Interviewer: The target is a response regulator from Echinicola, possibly just one domain of it.

Its sequence is: MSKILILEKDQNFSSNICEILELYNYQTQQCYETHNLLKQIDDFVPDLLILSVSLDQKQSGIELVKKILPDNGLPILFISDQYLSEIFGNELKLMNNALIIYKPFSINQLISSVKEATTKLIN

The starting minibinder, 68 residues long, is: MSELEEALAEAIKDGVRNDGMSQNDAFSIVRDIYRALIKANGGKPTEENKEVAKKLYRAVEEAIEELQ

Predicted starting complex, target first:
């Protein structure tokens, strides 16, 4: 059973994603604060990290991952509500462990992206 | 139970179509219904509970697709 950690400040959105993933036989845990992320990764040992590209006006999820998880091999699925700027798009292309989906997304898009991230990128 | 499931699905679709309910808001309602079903069955999900949840999630997506 693949384990998925979700870093998302919007607790309602995070809980909806977790419930859907659990219906599809994933185990989930929610992280609401970036400063807790490394400890939760160490404790939960996830197979995938899901996080928003837009954390706040001053920091992107891409910058956060590059800063604190640069080479640990943990697959990443980014969620974004808008197409990336050229700079962030190029940075994402250089990350061999990362995928992105855009809001609004269907349940099928979510599950397919999670499967791709946990089966292809882990290899 | 099928008639109740259809009535719930139609109510959720109506919220999305006519009341400006976002996908996330509609998903929250489905999640609450699912958790209520689990609680009514002693706190353990049955396969029937999961099938109802999936049907209601499908209804949300159908209504959202109509708006796109």
């Amino acid at each position: 059973m693949s384990k998925i950690l979700i870093l998302e400040k919007d607790q309602n959105f995070s809980s909806n994603i977790c419930e859907i993933l659990e219906l599809y036989n994933y185990q989930t845990q929610q992280c609401y604060e970036t400063h807790n992320l490394l400890k939760q990764i160490d404790d939960f040992v996830p197979d995938l990290l899901i996080l928003s590209v837009s954390l706040d006006q001053k920091q992107s999820g891409i910058e956060l991952v590059k800063k604190i998880l640069p080479d640990n091999g943990l697959p990443i699925l980014f969620i974004s509500d808008q197409y990336l700027s050229e700079i962030f798009g190029n940075e994402l292309k250089l990350m061999n462990n990362a995928l992105i989906i855009y809001k609004p997304f269907s349940i099928n898009q979510l599950i397919s992206s999670v499967k791709e991230a946990t089966t292809k990128l882990i290899n | 139970m099928s008639e109740l499931e259809e009535a719930l699905a139609e109510a959720i679709k109506d919220g999305v179509r006519n009341d400006g309910m976002s996908q996330n808001d509609a998903f929250s309602i489905v999640r609450d219904i699912y958790r209520a079903l689990i609680k009514a069955n002693g706190g353990k999900p049955t396969e029937e509970n999961k099938e109802v949840a999936k049907k209601l999630y499908r209804a949300v997506e159908e209504a959202i697709e109509e708006l796109q």

Where does it sit?

Designer: Its second and third helices lie against a helical surface of the target and a neighbouring loop. The site mixes polar target residues, such as Asn12, Asn16 and Glu19, with hydrophobic ones, including Phe13, Ile20, Leu23 and Ile107. All structures and binding effects here are computed rather than measured.

Interviewer: What happens with lysine in place of the binder's Glu61?

Designer: That design is predicted to bind far worse. Glu61, on helix 3, rests against the target's Ser106 and Ile107 and hydrogen-bonds to the Ile107 backbone. Lysine gives no reliable bound arrangement, possibly because its positive side chain cannot accept that bond. The starting design remains the current lead.

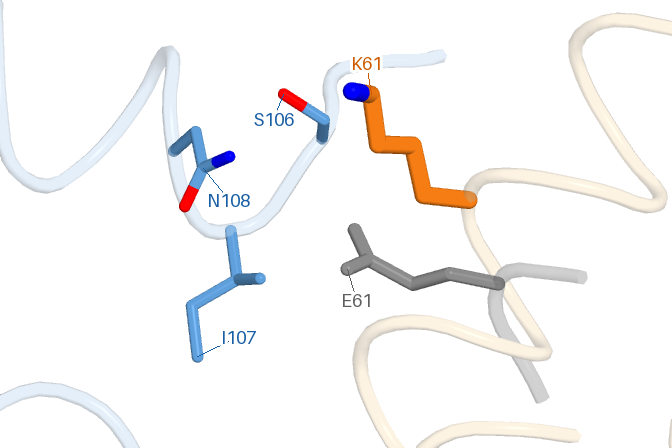
Lysine in place of Glu61, with the old side chain gray, the new one orange, and target residues Ser106, Ile107 and Asn108 blue. These views use one predicted model apiece and draw its polar contacts as dashes; the text counts only contacts that most of the models share.

Interviewer: And asparagine in place of Arg31?

Designer: Predicted binding is much worse. From helix 2, arginine hydrogen-bonds to the target's Asn12 and Asn16 and lies against Ser15 and Glu19. Asparagine keeps only Asn16 and Glu19, probably lacking the reach for the rest. The binder's Ser28 also loses its bond to Asn12.

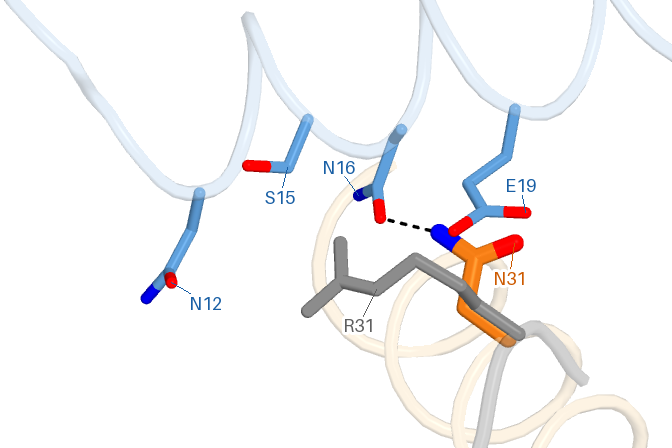
Asparagine in place of Arg31, beside target Asn12, Ser15, Asn16 and Glu19.

Interviewer: What about threonine in place of Ser28, with leucine in place of Tyr57?

Designer: This design is predicted to bind better and becomes the current lead. Threonine adds a methyl group while keeping serine's hydrogen bonds to the target's Asn12 and Asn16. Leucine, on helix 3, retains tyrosine's contacts with target Ile20 and Ile107 but gives up Leu23. The contacts don't explain the gain, and neither mutation can be credited alone.

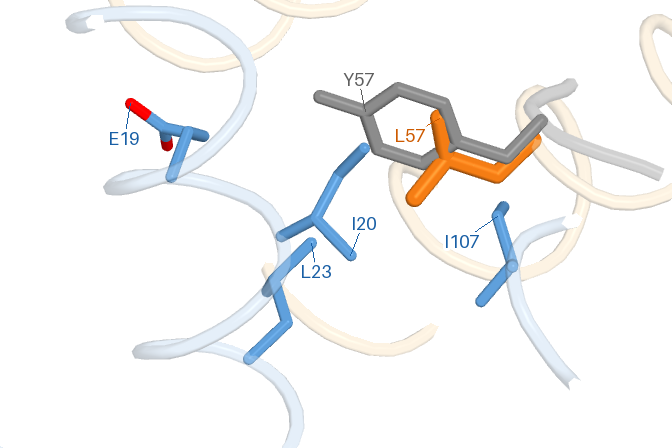
Leucine in place of Tyr57, near target Ile20, Leu23 and Ile107.

Interviewer: Next, serine in place of Thr28 and valine in place of Tyr34?

Designer: The pair is predicted to bind far worse. Serine makes the same hydrogen bonds as threonine, but valine has no lasting contact where tyrosine reached from helix 2 to the target's Glu19 and Leu23. The binder's Arg31 loses contacts too. Removing the ring may be costly, though its effect isn't isolated.

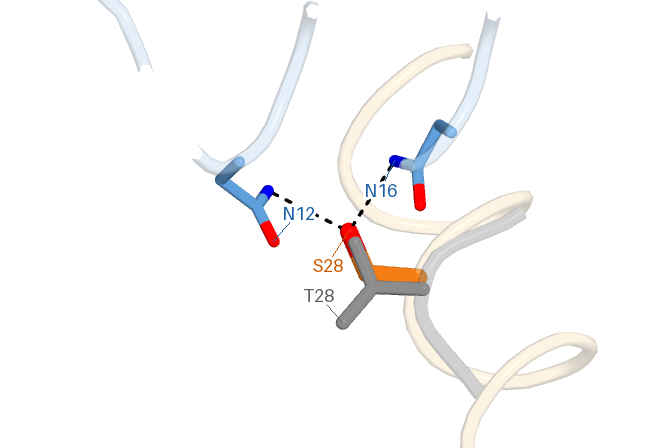
Serine in place of Thr28, with target Asn12 and Asn16.

Interviewer: How about phenylalanine in place of Asn24 and histidine in place of Phe27?

Designer: Binding is expected to be far worse. On helix 2, Asn24 hydrogen-bonds to the target's Asn16 and touches Phe13, while Phe27 sits against Asn16, Ile20 and Ile107. The altered binder cannot be placed with confidence. Plausibly, it has both lost a polar partner for Asn16 and put a more polar ring against hydrophobic surface.

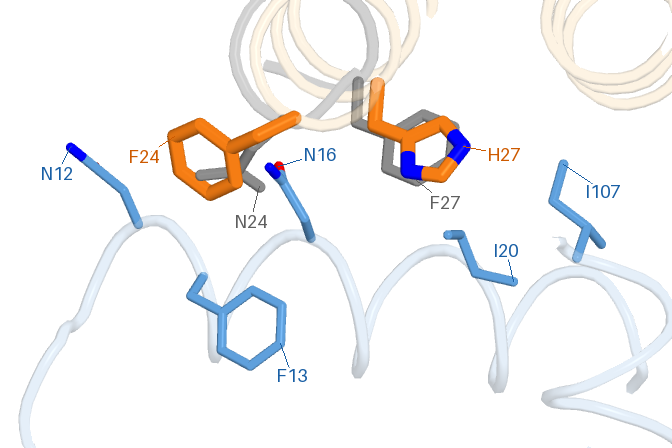
Phenylalanine in place of Asn24 and histidine in place of Phe27, near target Phe13, Asn16 and Ile20.

Interviewer: And aspartate in place of Glu61?

Designer: It is predicted to bind better, so the current lead takes on Asp61. The shorter acid keeps the contact with target Ser106 and Ile107, backbone hydrogen bond included. The binder's Gln23 and Ile64 now meet target Pro104, and its Lys54 meets target Tyr24. A shorter link may let the surfaces settle closer.

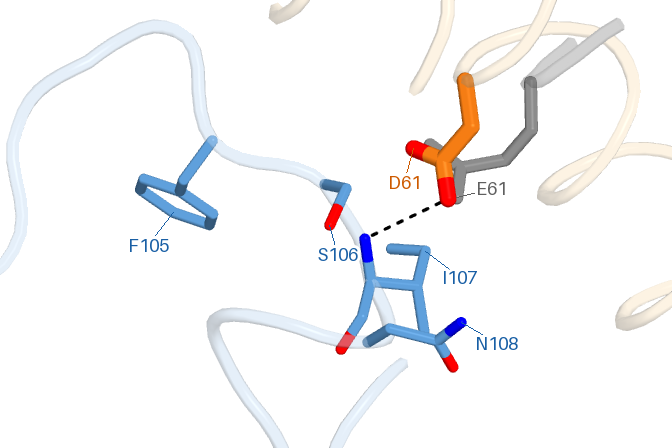
Aspartate in place of Glu61, beside target Phe105, Ser106, Ile107 and Asn108.

Interviewer: What does serine in place of Gln23 do?

Designer: It makes predicted binding worse. Glutamine extends from helix 2 to lie on the target's Pro104 and hydrogen-bond to the Phe105 backbone. Serine, apparently too short, only grazes Pro104. New hydrogen bonds elsewhere don't seem to compensate.

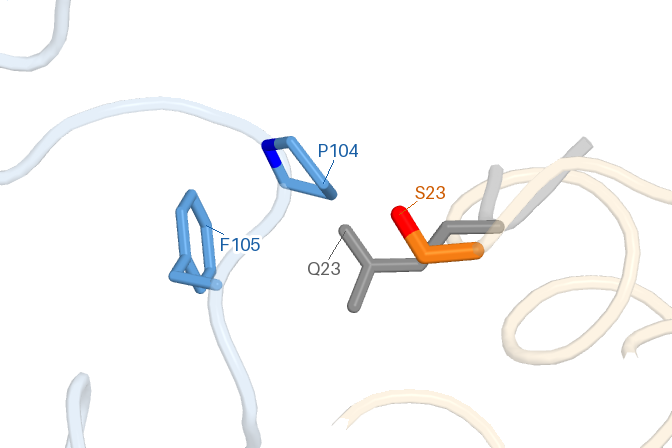
Serine in place of Gln23, with target Pro104 and Phe105.

Interviewer: Then threonine in place of Phe27, with glutamate in place of Arg35?

Designer: That design is predicted to bind much worse. Threonine still touches the target's Asn16 and Ile20 but misses Ile107. Further along helix 2, where arginine only brushed target Glu19, glutamate brings negative charges close together. Lost packing and repulsion could both contribute.

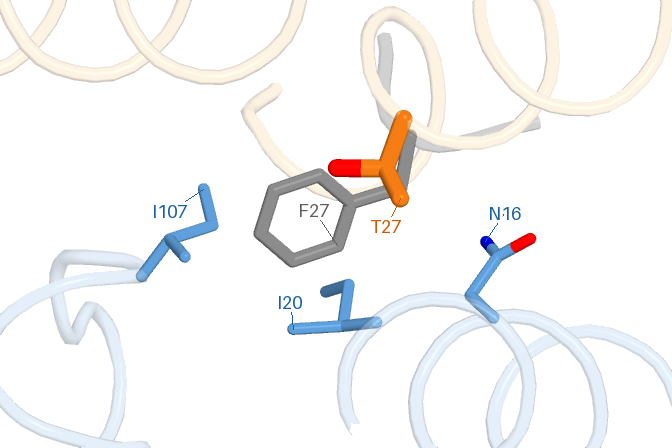
Threonine in place of Phe27, near target Asn16, Ile20 and Ile107.

Interviewer: What of proline in place of Gln23 and lysine in place of Glu62?

Designer: Together they are predicted to bind worse. Proline keeps contact with the target's Pro104, but its side chain cannot make glutamine's hydrogen bond to the Phe105 backbone. Binder position 62, on helix 3, has no persistent target contact with either residue. The missing bond is a reasonable suspect, though contacts also shift elsewhere.

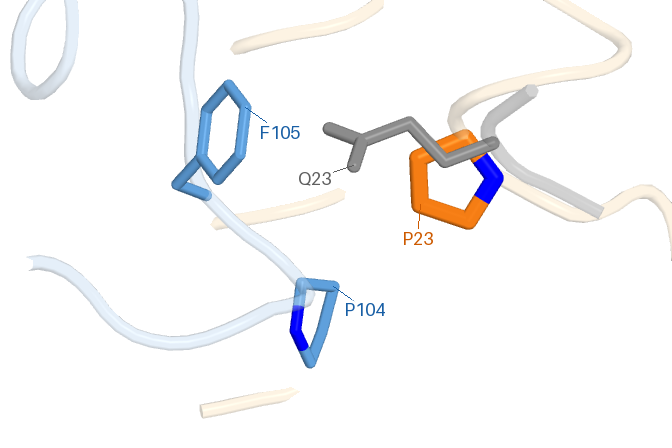
Proline in place of Gln23, beside target Pro104 and Phe105.

Interviewer: And methionine in place of Arg35, with tyrosine in place of Leu57?

Designer: Modelled binding is worse. Methionine, like arginine, hardly reaches the target's Glu19. Tyrosine keeps target Ile20 and Ile107 and regains Leu23, so the contacts offer no clear explanation. Both comparisons of leucine with tyrosine favor the design carrying leucine, but each includes another mutation.

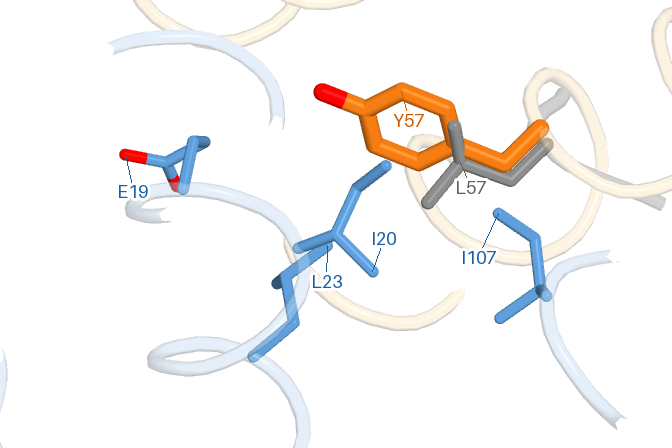
Tyrosine in place of Leu57, with target Glu19, Ile20, Leu23 and Ile107.

Interviewer: How does tryptophan in place of Gln68 fare?

Designer: It is predicted to bind worse. Glutamine, at the binder's tail, skims the target's Pro104, whereas tryptophan finds no stable contact. The binder's Arg31 also loses its hold on target Ser15 and the Asn12 backbone, though how that follows is unclear.

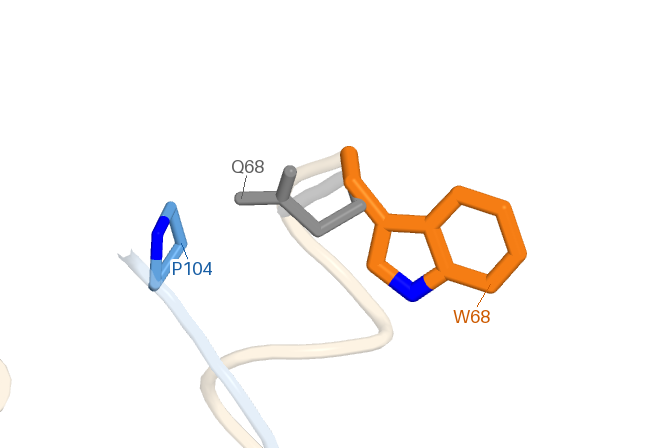
Tryptophan in place of Gln68, with target Pro104.

Interviewer: What about tryptophan in place of Phe27 and histidine in place of Arg35?

Designer: This design is predicted to bind better, and both mutations join the current lead. Tryptophan keeps phenylalanine's contacts with the target's Asn16, Ile20 and Ile107 and adds Phe13, Ile17 and Phe105, suggesting that the larger ring fills this hydrophobic patch more completely. Histidine hydrogen-bonds to target Glu19, which arginine scarcely touched. Either or both could supply the gain.

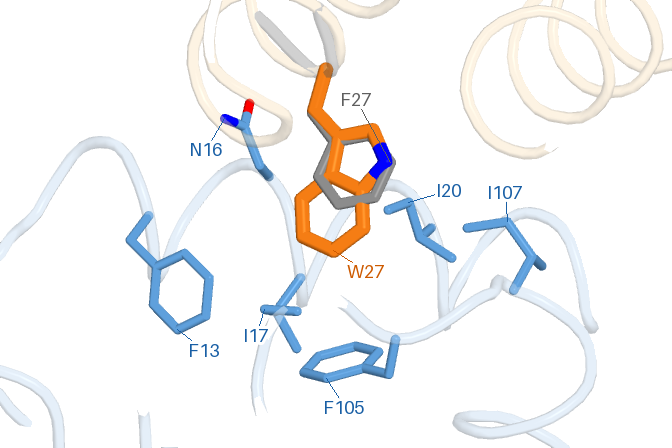
Tryptophan in place of Phe27, among target Phe13, Asn16, Ile17, Ile20, Phe105 and Ile107.

Interviewer: Next, threonine in place of Asn24 and methionine in place of Lys50?

Designer: The prediction is far worse binding. Asn24's hydrogen bonds to the target's Asn16 disappear, and threonine only brushes Asn12, Phe13 and Asn16. On helix 3, methionine rests on target Leu23 as lysine did. That points toward position 24 without proving it.

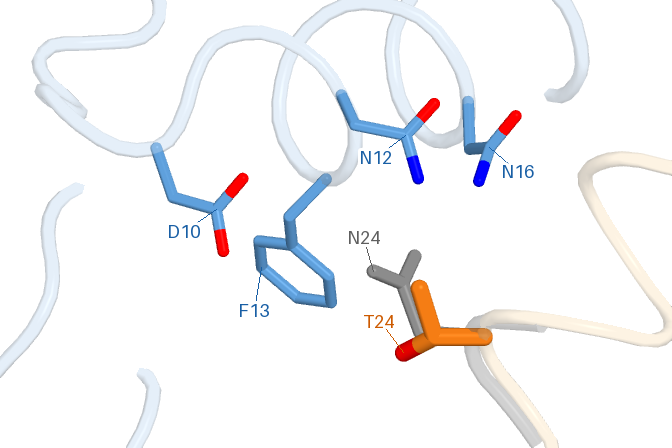
Threonine in place of Asn24, near target Asn12, Phe13 and Asn16.

Interviewer: And phenylalanine in place of Trp27, with glutamine in place of Leu57?

Designer: That combination is predicted to bind far worse. The smaller ring gives up the target's Phe13, Ile17 and Phe105, while polar glutamine keeps Ile107 but loses Ile20. The binder's His35 also loses its bond to target Glu19. Thinner hydrophobic packing is a likely cause.

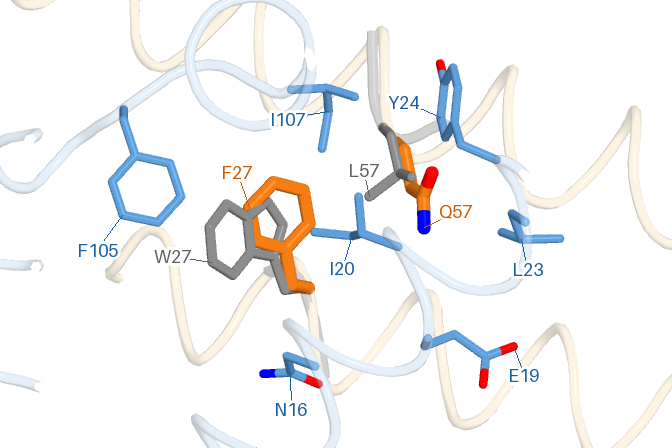
Phenylalanine in place of Trp27 and glutamine in place of Leu57, with target Ile20, Phe105 and Ile107.

Interviewer: What happens with threonine in place of Ala53 and isoleucine in place of Leu57?

Designer: Expected binding is worse. Both helix 3 positions keep their target partners: Leu23 for position 53, Ile20 and Ile107 for 57. However, the binder's Trp27 and Asp61 lose packing against Ile107, and its Gln23 against target Pro104. Both new side chains branch near the backbone, which may disturb the helix's fit.

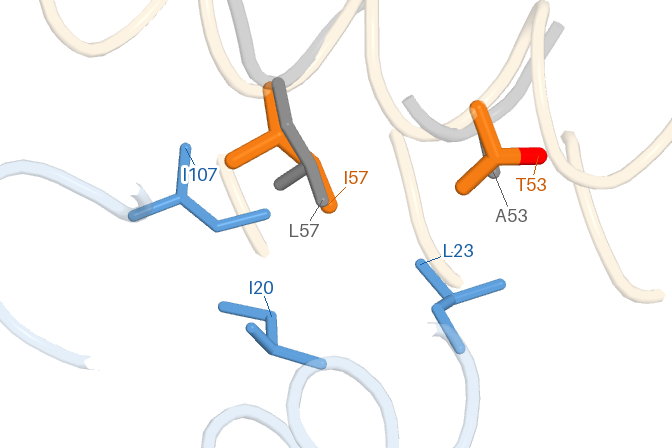
Threonine in place of Ala53 and isoleucine in place of Leu57, beside target Ile20, Leu23 and Ile107.

Interviewer: And phenylalanine in place of Gln23?

Designer: It is predicted to bind worse. The ring touches the target's Phe13, Lys103, Pro104 and Phe105, but the hydrogen bond to the Phe105 backbone is gone. Serine and proline lose it too, suggesting that this bond matters more than broader contact.

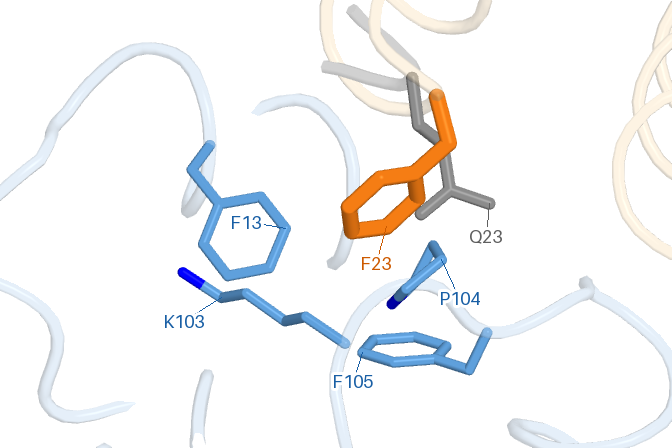
Phenylalanine in place of Gln23, near target Phe13, Lys103, Pro104 and Phe105.

Interviewer: Which design comes out best overall?

Designer: The one carrying Trp27, Thr28, His35, Leu57 and Asp61. It is predicted to bind far better than the start, with a confidently modelled interface.

Its sequence is: MSELEEALAEAIKDGVRNDGMSQNDAWTIVRDIYHALIKANGGKPTEENKEVAKKLLRAVDEAIEELQ

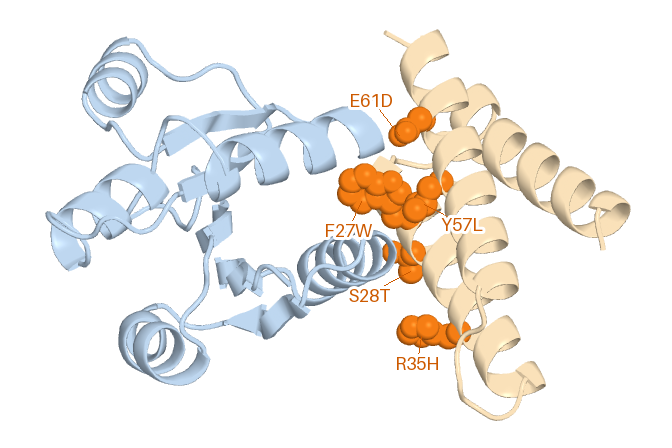
The whole final complex, with the target pale blue, the binder pale orange, and side chains that differ from the start as orange spheres.

Interviewer: So what does this target want from a binder?

Designer: The predictions favor a hydrophobic centre: a large aromatic at binder position 27, spanning the target's Phe13, Ile17, Ile20, Phe105 and Ile107, with leucine at 57 beside it and tyrosine at 34 covering target Leu23.

Around that, they favor hydrogen-bonding side chains of suitable length. The binder's Asn24, Thr28 and Arg31 engage the target's Asn12 and Asn16 patch, and its His35 engages target Glu19. Glutamine at 23 and a short acid at 61 hold the target's backbone at Phe105 and Ile107.

They disfavor lysine at 61, shortening Arg31, trading Gln23's hydrogen bond for bulk, and tryptophan at the tail. With less certainty, because the mutations come in pairs, they also argue against replacing Asn24, small or polar residues at 27, glutamine at 57, valine at 34, branching near the backbone at 53 and 57, and an acid facing the target's Glu19.